Engineer: The target is the excisionase from Niabella, possibly one domain of it: MNPAKPYTLVMIPAEEWQALKDQLQQIREELRHQREQYKEPGITADYILASVFMKAVDIKKSKLYELIAENKIKTVKKSRHLYVLATEVKRYFTDPDIR

The starting nanobody, numbered sequentially along its chain, is: QVQLVESGGGLVQAGGSLRLSCAASGRILRPYMNGWFRQAPGKERDIVAAIFNDDGDTYYADSVKGRFTISRDNAKNTVYLQMNSLKPEDTAVYYCNAVLVSLIYGEYYPSWGQGTQVTVSS

Computed backbone of the complex, before any changes:
């Protein structure tokens, strides 16, 4: 093989090349599955699971339900899951009336 | 899985300064929010400071305003807490946390460090 050409030629054993292609295909399939789940009906990118919210602001379930009962955070229940707007994380800390 | 590792804690005299660091390792994720919390002996863990990636806005607990500064170095994926004019009541275990967003999946992930001890002697 002549490396003096304007293009660089890289020689890889066929088994290693096939393994790389399989790995790329697996990554593409994983990305497609995640996009399908991300676009589930009624869920937007701006909503996070209530469990994520609780961990982010460091509260327990009793405090979460207190906030909901006092109408201090907005939640959406969809398909057996409770969601909170992602922006509520910031508002929880910056709004003195919410805590 | 993303791991947060705190460093920079230790023993310091009242009036002194410390700088805490929180480095993210593992998968590269974008932060939505970074925060510092602390837990003093016999007390519940509570917020100290937070920084939000969307507009750079910050929050400080009243007890630390003017003395502590949170900042983020996006190139190093590291969050800092500069603590000046330290008081004995600042003695606590300091925890960093984050709400991270996957670049590939668009999902939000909370993560917590394991804590670093800060002790301020009088």
């Amino acid at each position: 093989m002549n490396p003096a050409k304007p293009y660089t030629l890289v020689m890889i054993p066929a088994e290693e090349w096939q393994a790389l292609k399989d790995q790329l295909q697996q990554i593409r399939e994983e990305l497609r599955h995640q996009r399908e789940q991300y676009k589930e009906p009624g869920i937007t990118a701006d909503y996070i699971l209530a469990s994520v919210f609780m961990k982010a602001v460091d509260i327990k379930k009793s405090k979460l339900y207190e906030l909901i009962a006092e109408n201090k955070i907005k939640t959406v229940k969809k398909s057996r899951h409770l969601y909170v707007l992602a922006t509520e994380v910031k508002r929880y800390f910056t709004d003195p009336d919410i805590r | 899985q993303v791991q947060l590792v705190e460093s920079g804690g230790g023993l310091v005299q009242a009036g002194g300064s410390l700088r805490l660091s929180c480095a993210a390792s593992g998968r590269i994720l974008r932060p939505y929010m970074n925060g510092w919390f602390r837990q003093a002996p016999g007390k519940e863990r509570d917020i100290v400071a937070a920084i939000f990636n969307d507009d750079g806005d910050t929050y400080y607990a009243d007890s630390v305003k003017g003395r502590f500064t949170i900042s983020r170095d996006n190139a190093k994926n590291t969050v800092y807490l500069q603590m000046n004019s330290l008081k004995p009541e600042d003695t606590a275990v300091y925890y960093c946390n984050a709400v991270l967003v996957s670049l590939i999946y668009g999902e939000y992930y909370p993560s917590w460090g394991q804590g670093t001890q800060v002790t301020v002697s009088s």

Analyst: All structures and binding effects here are computed predictions, not measurements.

Engineer: The first step makes two substitutions in the nanobody's CDR3, Y105N and P110M. What happens?

Analyst: Predicted binding is greatly reduced. Beforehand, Tyr105 rests against the target's Leu31 and Gln34, and Pro110 against its Val52 and Lys55. The variant cannot be placed reliably on the target, so there are no new contacts to compare, and neither substitution can be singled out.

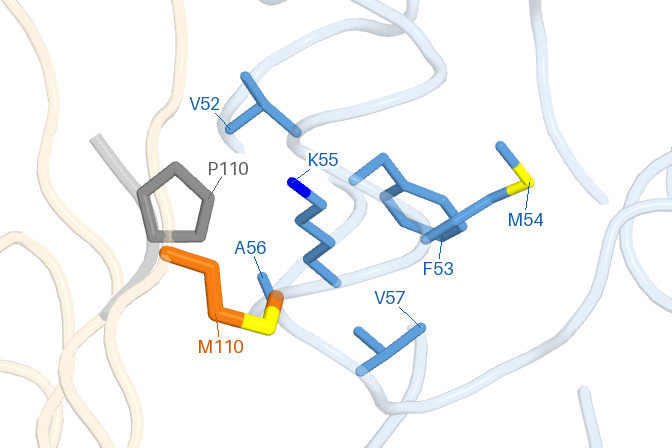
P110M is overlaid on the earlier pose, with the old side chain gray, the new one orange, and target residues including Val52 and Lys55 blue. In every panel, a dashed line is a polar contact in that particular model; the discussion ignores those that don't recur across predictions.

Engineer: What about P110A alone?

Analyst: It improves predicted binding greatly, and the variant becomes the parent sequence. The nanobody shifts: Ala110 gives up the target's Val52, sits against its Lys55 and Ala56, and makes a backbone hydrogen bond to Lys55. The binder's Trp112 also gains packing against that lysine. A small residue free of proline's ring probably lets the backbone settle against this target helix.

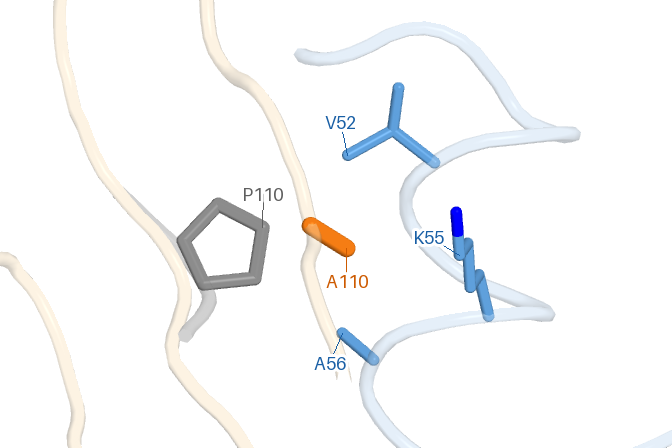
P110A is shown with target residues Val52, Lys55 and Ala56.

Engineer: How does Y108S, also in CDR3, fare?

Analyst: Predicted binding is sharply reduced. Tyr108 spans the target's Ile48 and Ala86, whereas serine reaches only Ile48. The binder's Tyr32 also loses its hydrogen bond to the Ala86 backbone, and its Phe37 leaves the target's Asp58. The large ring may support neighboring contacts as well as its own.

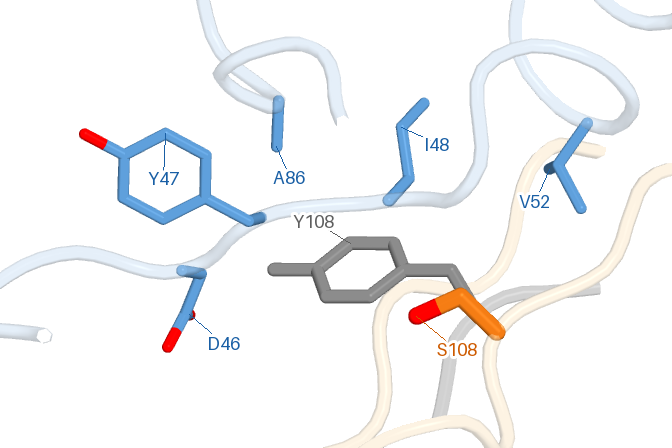
Y108S appears beside target residues Asp46, Ile48 and Ala86.

Engineer: And Y108L together with A110I?

Analyst: The pair strongly reduces predicted binding, and no dependable pose emerges. Leucine replaces the ring lying on the target's Ile48 and Ala86, while isoleucine puts a branched side chain where alanine meets its Lys55 and Ala56. Lost ring packing, crowding at the helix, or both could be responsible.

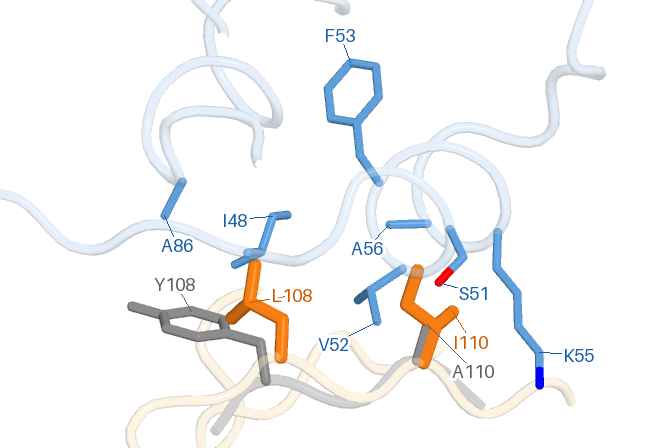
Y108L and A110I are overlaid on the earlier pose near target residues Ile48, Lys55, Ala56 and Ala86.

Engineer: What does Y105G do?

Analyst: Predicted binding is improved, so Gly105 joins Ala110 in the parent sequence. Going into this step, Tyr105 makes only a backbone hydrogen bond to the target's Arg35, and glycine makes no lasting contact. The contacts don't explain the gain, though a more flexible CDR3 might seat itself more easily.

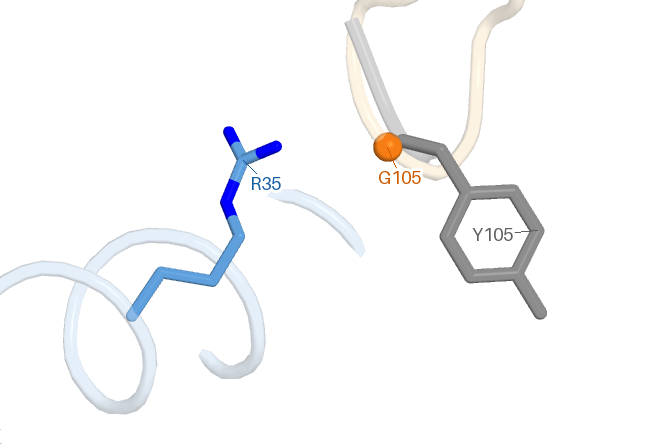
Y105G is shown near target Arg35, with the old binder overlaid on the new pose.

Engineer: The next step pairs I28S in CDR1 with D57Y in CDR2. What follows?

Analyst: There is a large reduction in predicted binding, with no trustworthy placement. Ile28 has no stable target contact, but Asp57 lies against the target's Lys90 and forms a salt bridge with it. Neutral tyrosine cannot keep that charge pairing, making D57Y the likelier cause, although this step doesn't isolate it.

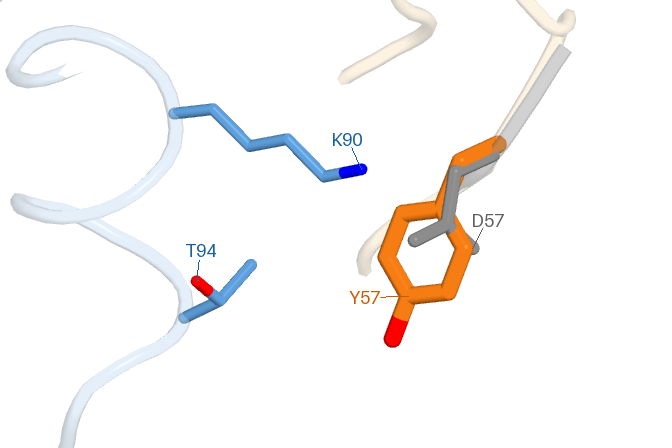
D57Y is overlaid on the earlier pose beside target residues Lys90 and Thr94.

Engineer: Staying in CDR2, what about F52K?

Analyst: Predicted binding is heavily reduced. Phe52 lies against the target's Lys90, whose long hydrocarbon stem suits an aromatic ring. The variant's position is uncertain, but a lysine here would plausibly give up that packing and bring two positive charges together.

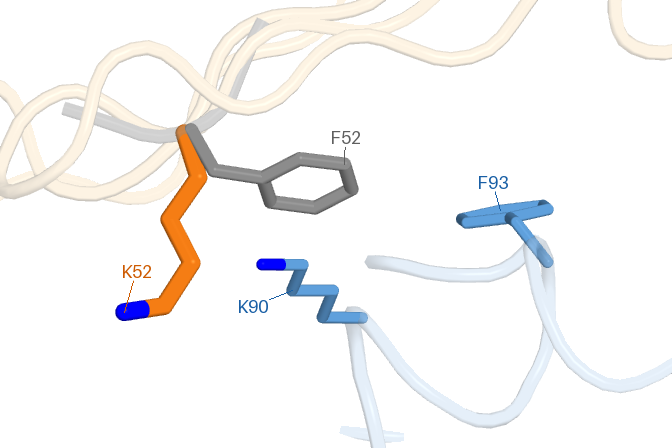
F52K is overlaid on the earlier pose with target residues Lys90 and Phe93.

Engineer: What comes of N97Y, at the start of CDR3?

Analyst: It greatly reduces predicted binding. Asn97 hydrogen-bonds to the backbone of the target's Ala56, and with tyrosine no convincing complex is predicted. A short amide can meet a backbone at close range, where a bulky ring probably cannot fit.

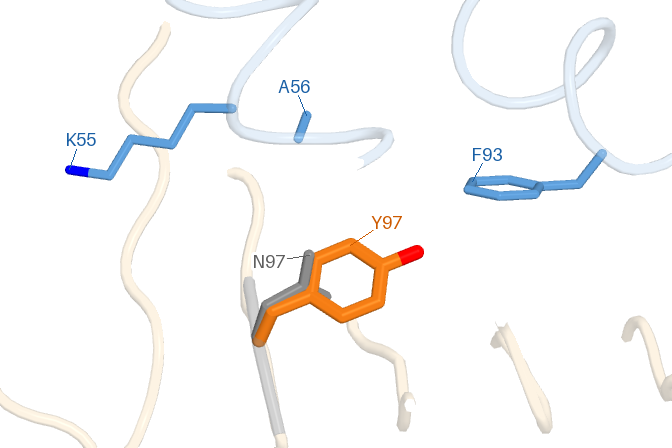
N97Y is overlaid on the earlier pose near target residues Lys55, Ala56 and Phe93.

Engineer: And N97L combined with G105S?

Analyst: Again, predicted binding is much reduced, and the pose is unresolved. Leucine is close to asparagine in size, but its side chain cannot hydrogen-bond to the target's Ala56. Both results at position 97 fit a need for that bond. Still, although Gly105 has no steady partner, serine there could contribute by altering the loop.

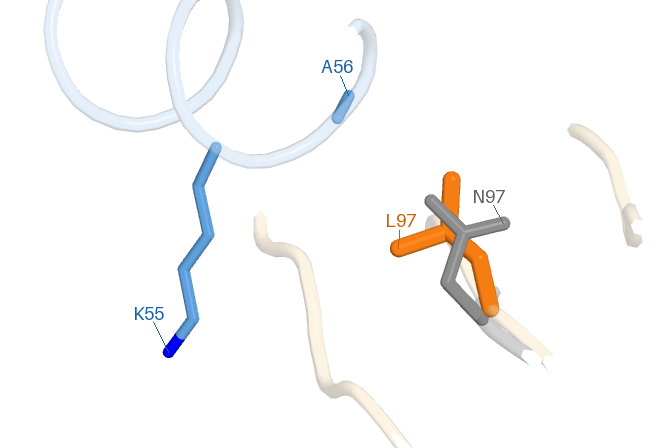
N97L is overlaid on the earlier pose beside target residues Lys55 and Ala56.

Engineer: What is the effect of L103D in CDR3?

Analyst: Predicted binding is essentially unchanged, and the parent sequence keeps Leu103. Neither leucine nor aspartate holds a contact with the target, which probably explains why swapping a hydrophobic side chain for a charged one matters so little.

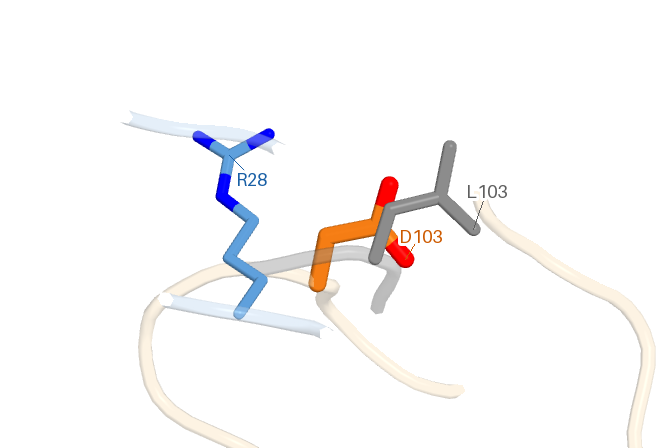
L103D is shown with target residue Arg28.

Engineer: And next door, I104D?

Analyst: That also leaves predicted binding about the same, and it isn't carried forward. Ile104 touches the target's Leu31 in the starting design, but has no persistent contact in the current parent sequence. Aspartate gains none either.

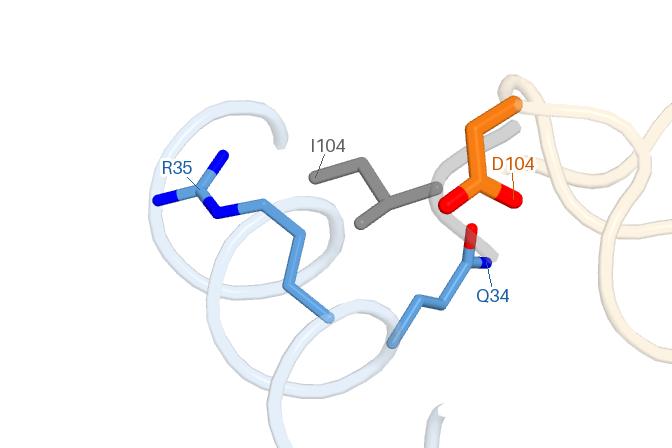
I104D is shown near target residues Gln34 and Arg35, with the old binder overlaid on the new pose.

Engineer: How does M33W in CDR1 turn out?

Analyst: Predicted binding is steeply reduced. Met33 nestles against the target's Phe93. Tryptophan keeps that contact and adds the target's Val89, but the binder's Phe37 loses its hold on target Asp58. The rigid ring may disturb a fit that flexible methionine allows, so touching more of the target need not help.

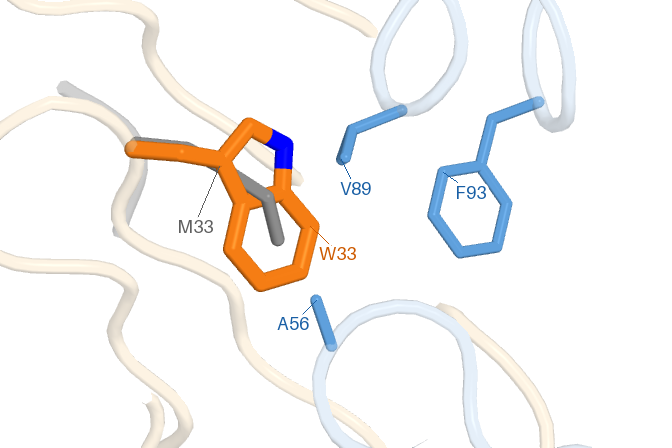
M33W appears with target residues Ala56, Val89 and Phe93.

Engineer: What happens with Y108T?

Analyst: The substitution greatly reduces predicted binding. In this parent sequence, Tyr108 hydrogen-bonds to the target's Asp46 and lies across its Asp46, Ile48 and Ala86. With threonine the nanobody moves, and the residue hydrogen-bonds to target Thr75 instead. The binder's Ala110 loses both its bond to target Lys55 and its packing against Ala56. The new bonds apparently cannot replace the ring's anchoring.

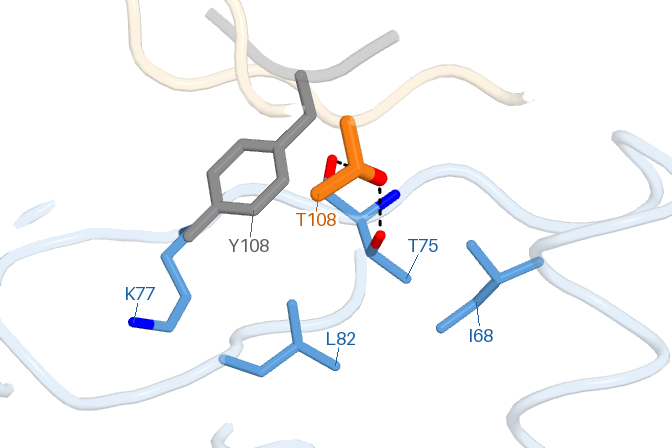
Y108T is shown near target residues Ile68, Thr75, Lys77 and Leu82, with the old binder overlaid on the new pose.

Engineer: What about V99L with I104R, both in CDR3?

Analyst: Together they improve predicted binding, and both enter the parent sequence. Val99 touches the target's Ala56, and the longer leucine keeps that contact while reaching its Val89. Position 104 has no stable partner before or after. Better hydrophobic filling by leucine is a plausible reason, but neither substitution is tested alone.

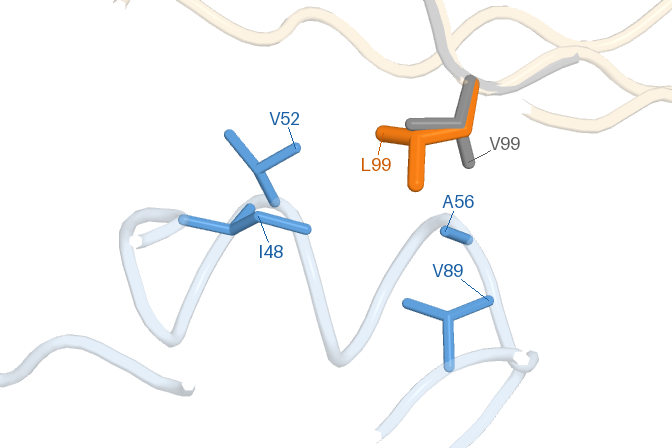
V99L is shown among target residues Ile48, Val52, Ala56 and Val89, with the old binder overlaid on the new pose.

Engineer: How does A110K compare?

Analyst: Predicted binding is severely reduced, with no reliable arrangement of the complex. Ala110 sits against the target's Lys55 and Ala56, its backbone bonded to Lys55. Lysine is probably too long for that spot, and its charge may repel the target's own lysine.

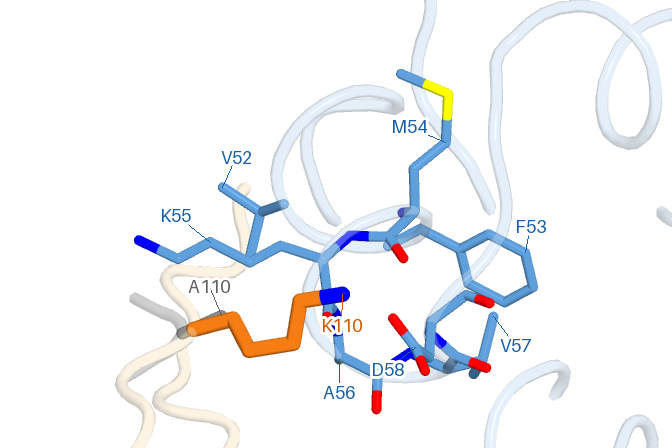
A110K is overlaid on the earlier pose near target residues Val52, Lys55, Ala56 and Asp58.

Engineer: And L103S?

Analyst: Predicted binding is effectively unchanged, so the parent sequence stands. Neither side chain engages the target steadily. The pose shifts and the binder's Tyr32 loses its hydrogen bond to the target's Ala86 backbone, which suggests that this bond is not essential by itself.

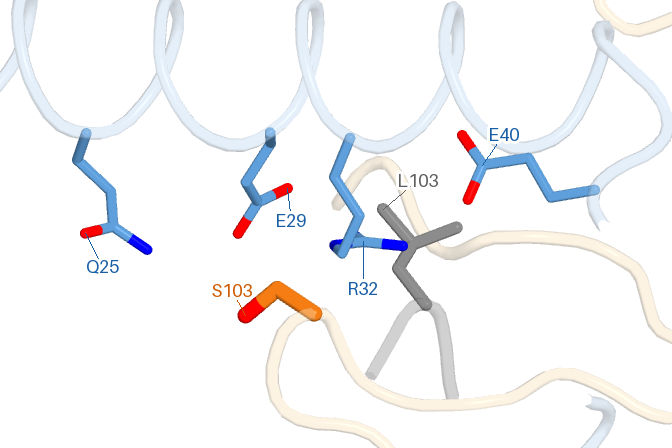
L103S appears with target residues Gln25, Glu29, Arg32 and Glu40.

Engineer: Which design is best overall?

Analyst: The one carrying P110A, Y105G, V99L and I104R. Its predicted binding is greatly improved over the start, and its interface is modelled with confidence. Its sequence is: QVQLVESGGGLVQAGGSLRLSCAASGRILRPYMNGWFRQAPGKERDIVAAIFNDDGDTYYADSVKGRFTISRDNAKNTVYLQMNSLKPEDTAVYYCNALLVSLRGGEYYASWGQGTQVTVSS

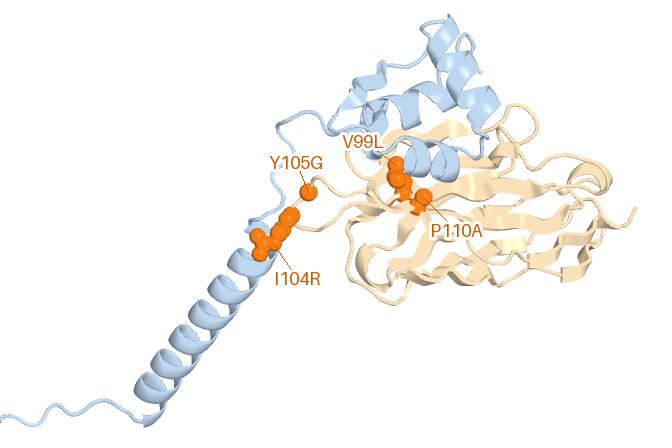
The final complex shows the target in pale blue and the binder in pale orange, with side chains that differ from the start as orange spheres.

Engineer: So what does this target want from a binder?

Analyst: The predictions favor a close fit against the target helix bearing Lys55 and Ala56. That means a small residue at binder position 110 with its backbone available for hydrogen bonding, a short amide at 97, and an aliphatic side chain such as leucine at 99. They also favor tyrosine at 108, covering the target's Asp46, Ile48 and Ala86.

Around the target's Lys90, they favor an aromatic ring at binder position 52 and acidic residues at 55 and 57. The binder's Met33, Phe37, Ile47 and Tyr59 surround target Phe93, while its Arg45 and Trp112 meet target Asp58, though of these six only Met33 is varied.

Binder positions 103 and 104 appear tolerant, and glycine is preferred to tyrosine at 105. The predictions argue against added bulk at 33 or 110, losing the ring at 108, and positive charge facing the target's lysines. Less certainly, they also argue against removing the hydrogen bond at 97 or the salt bridge at 57.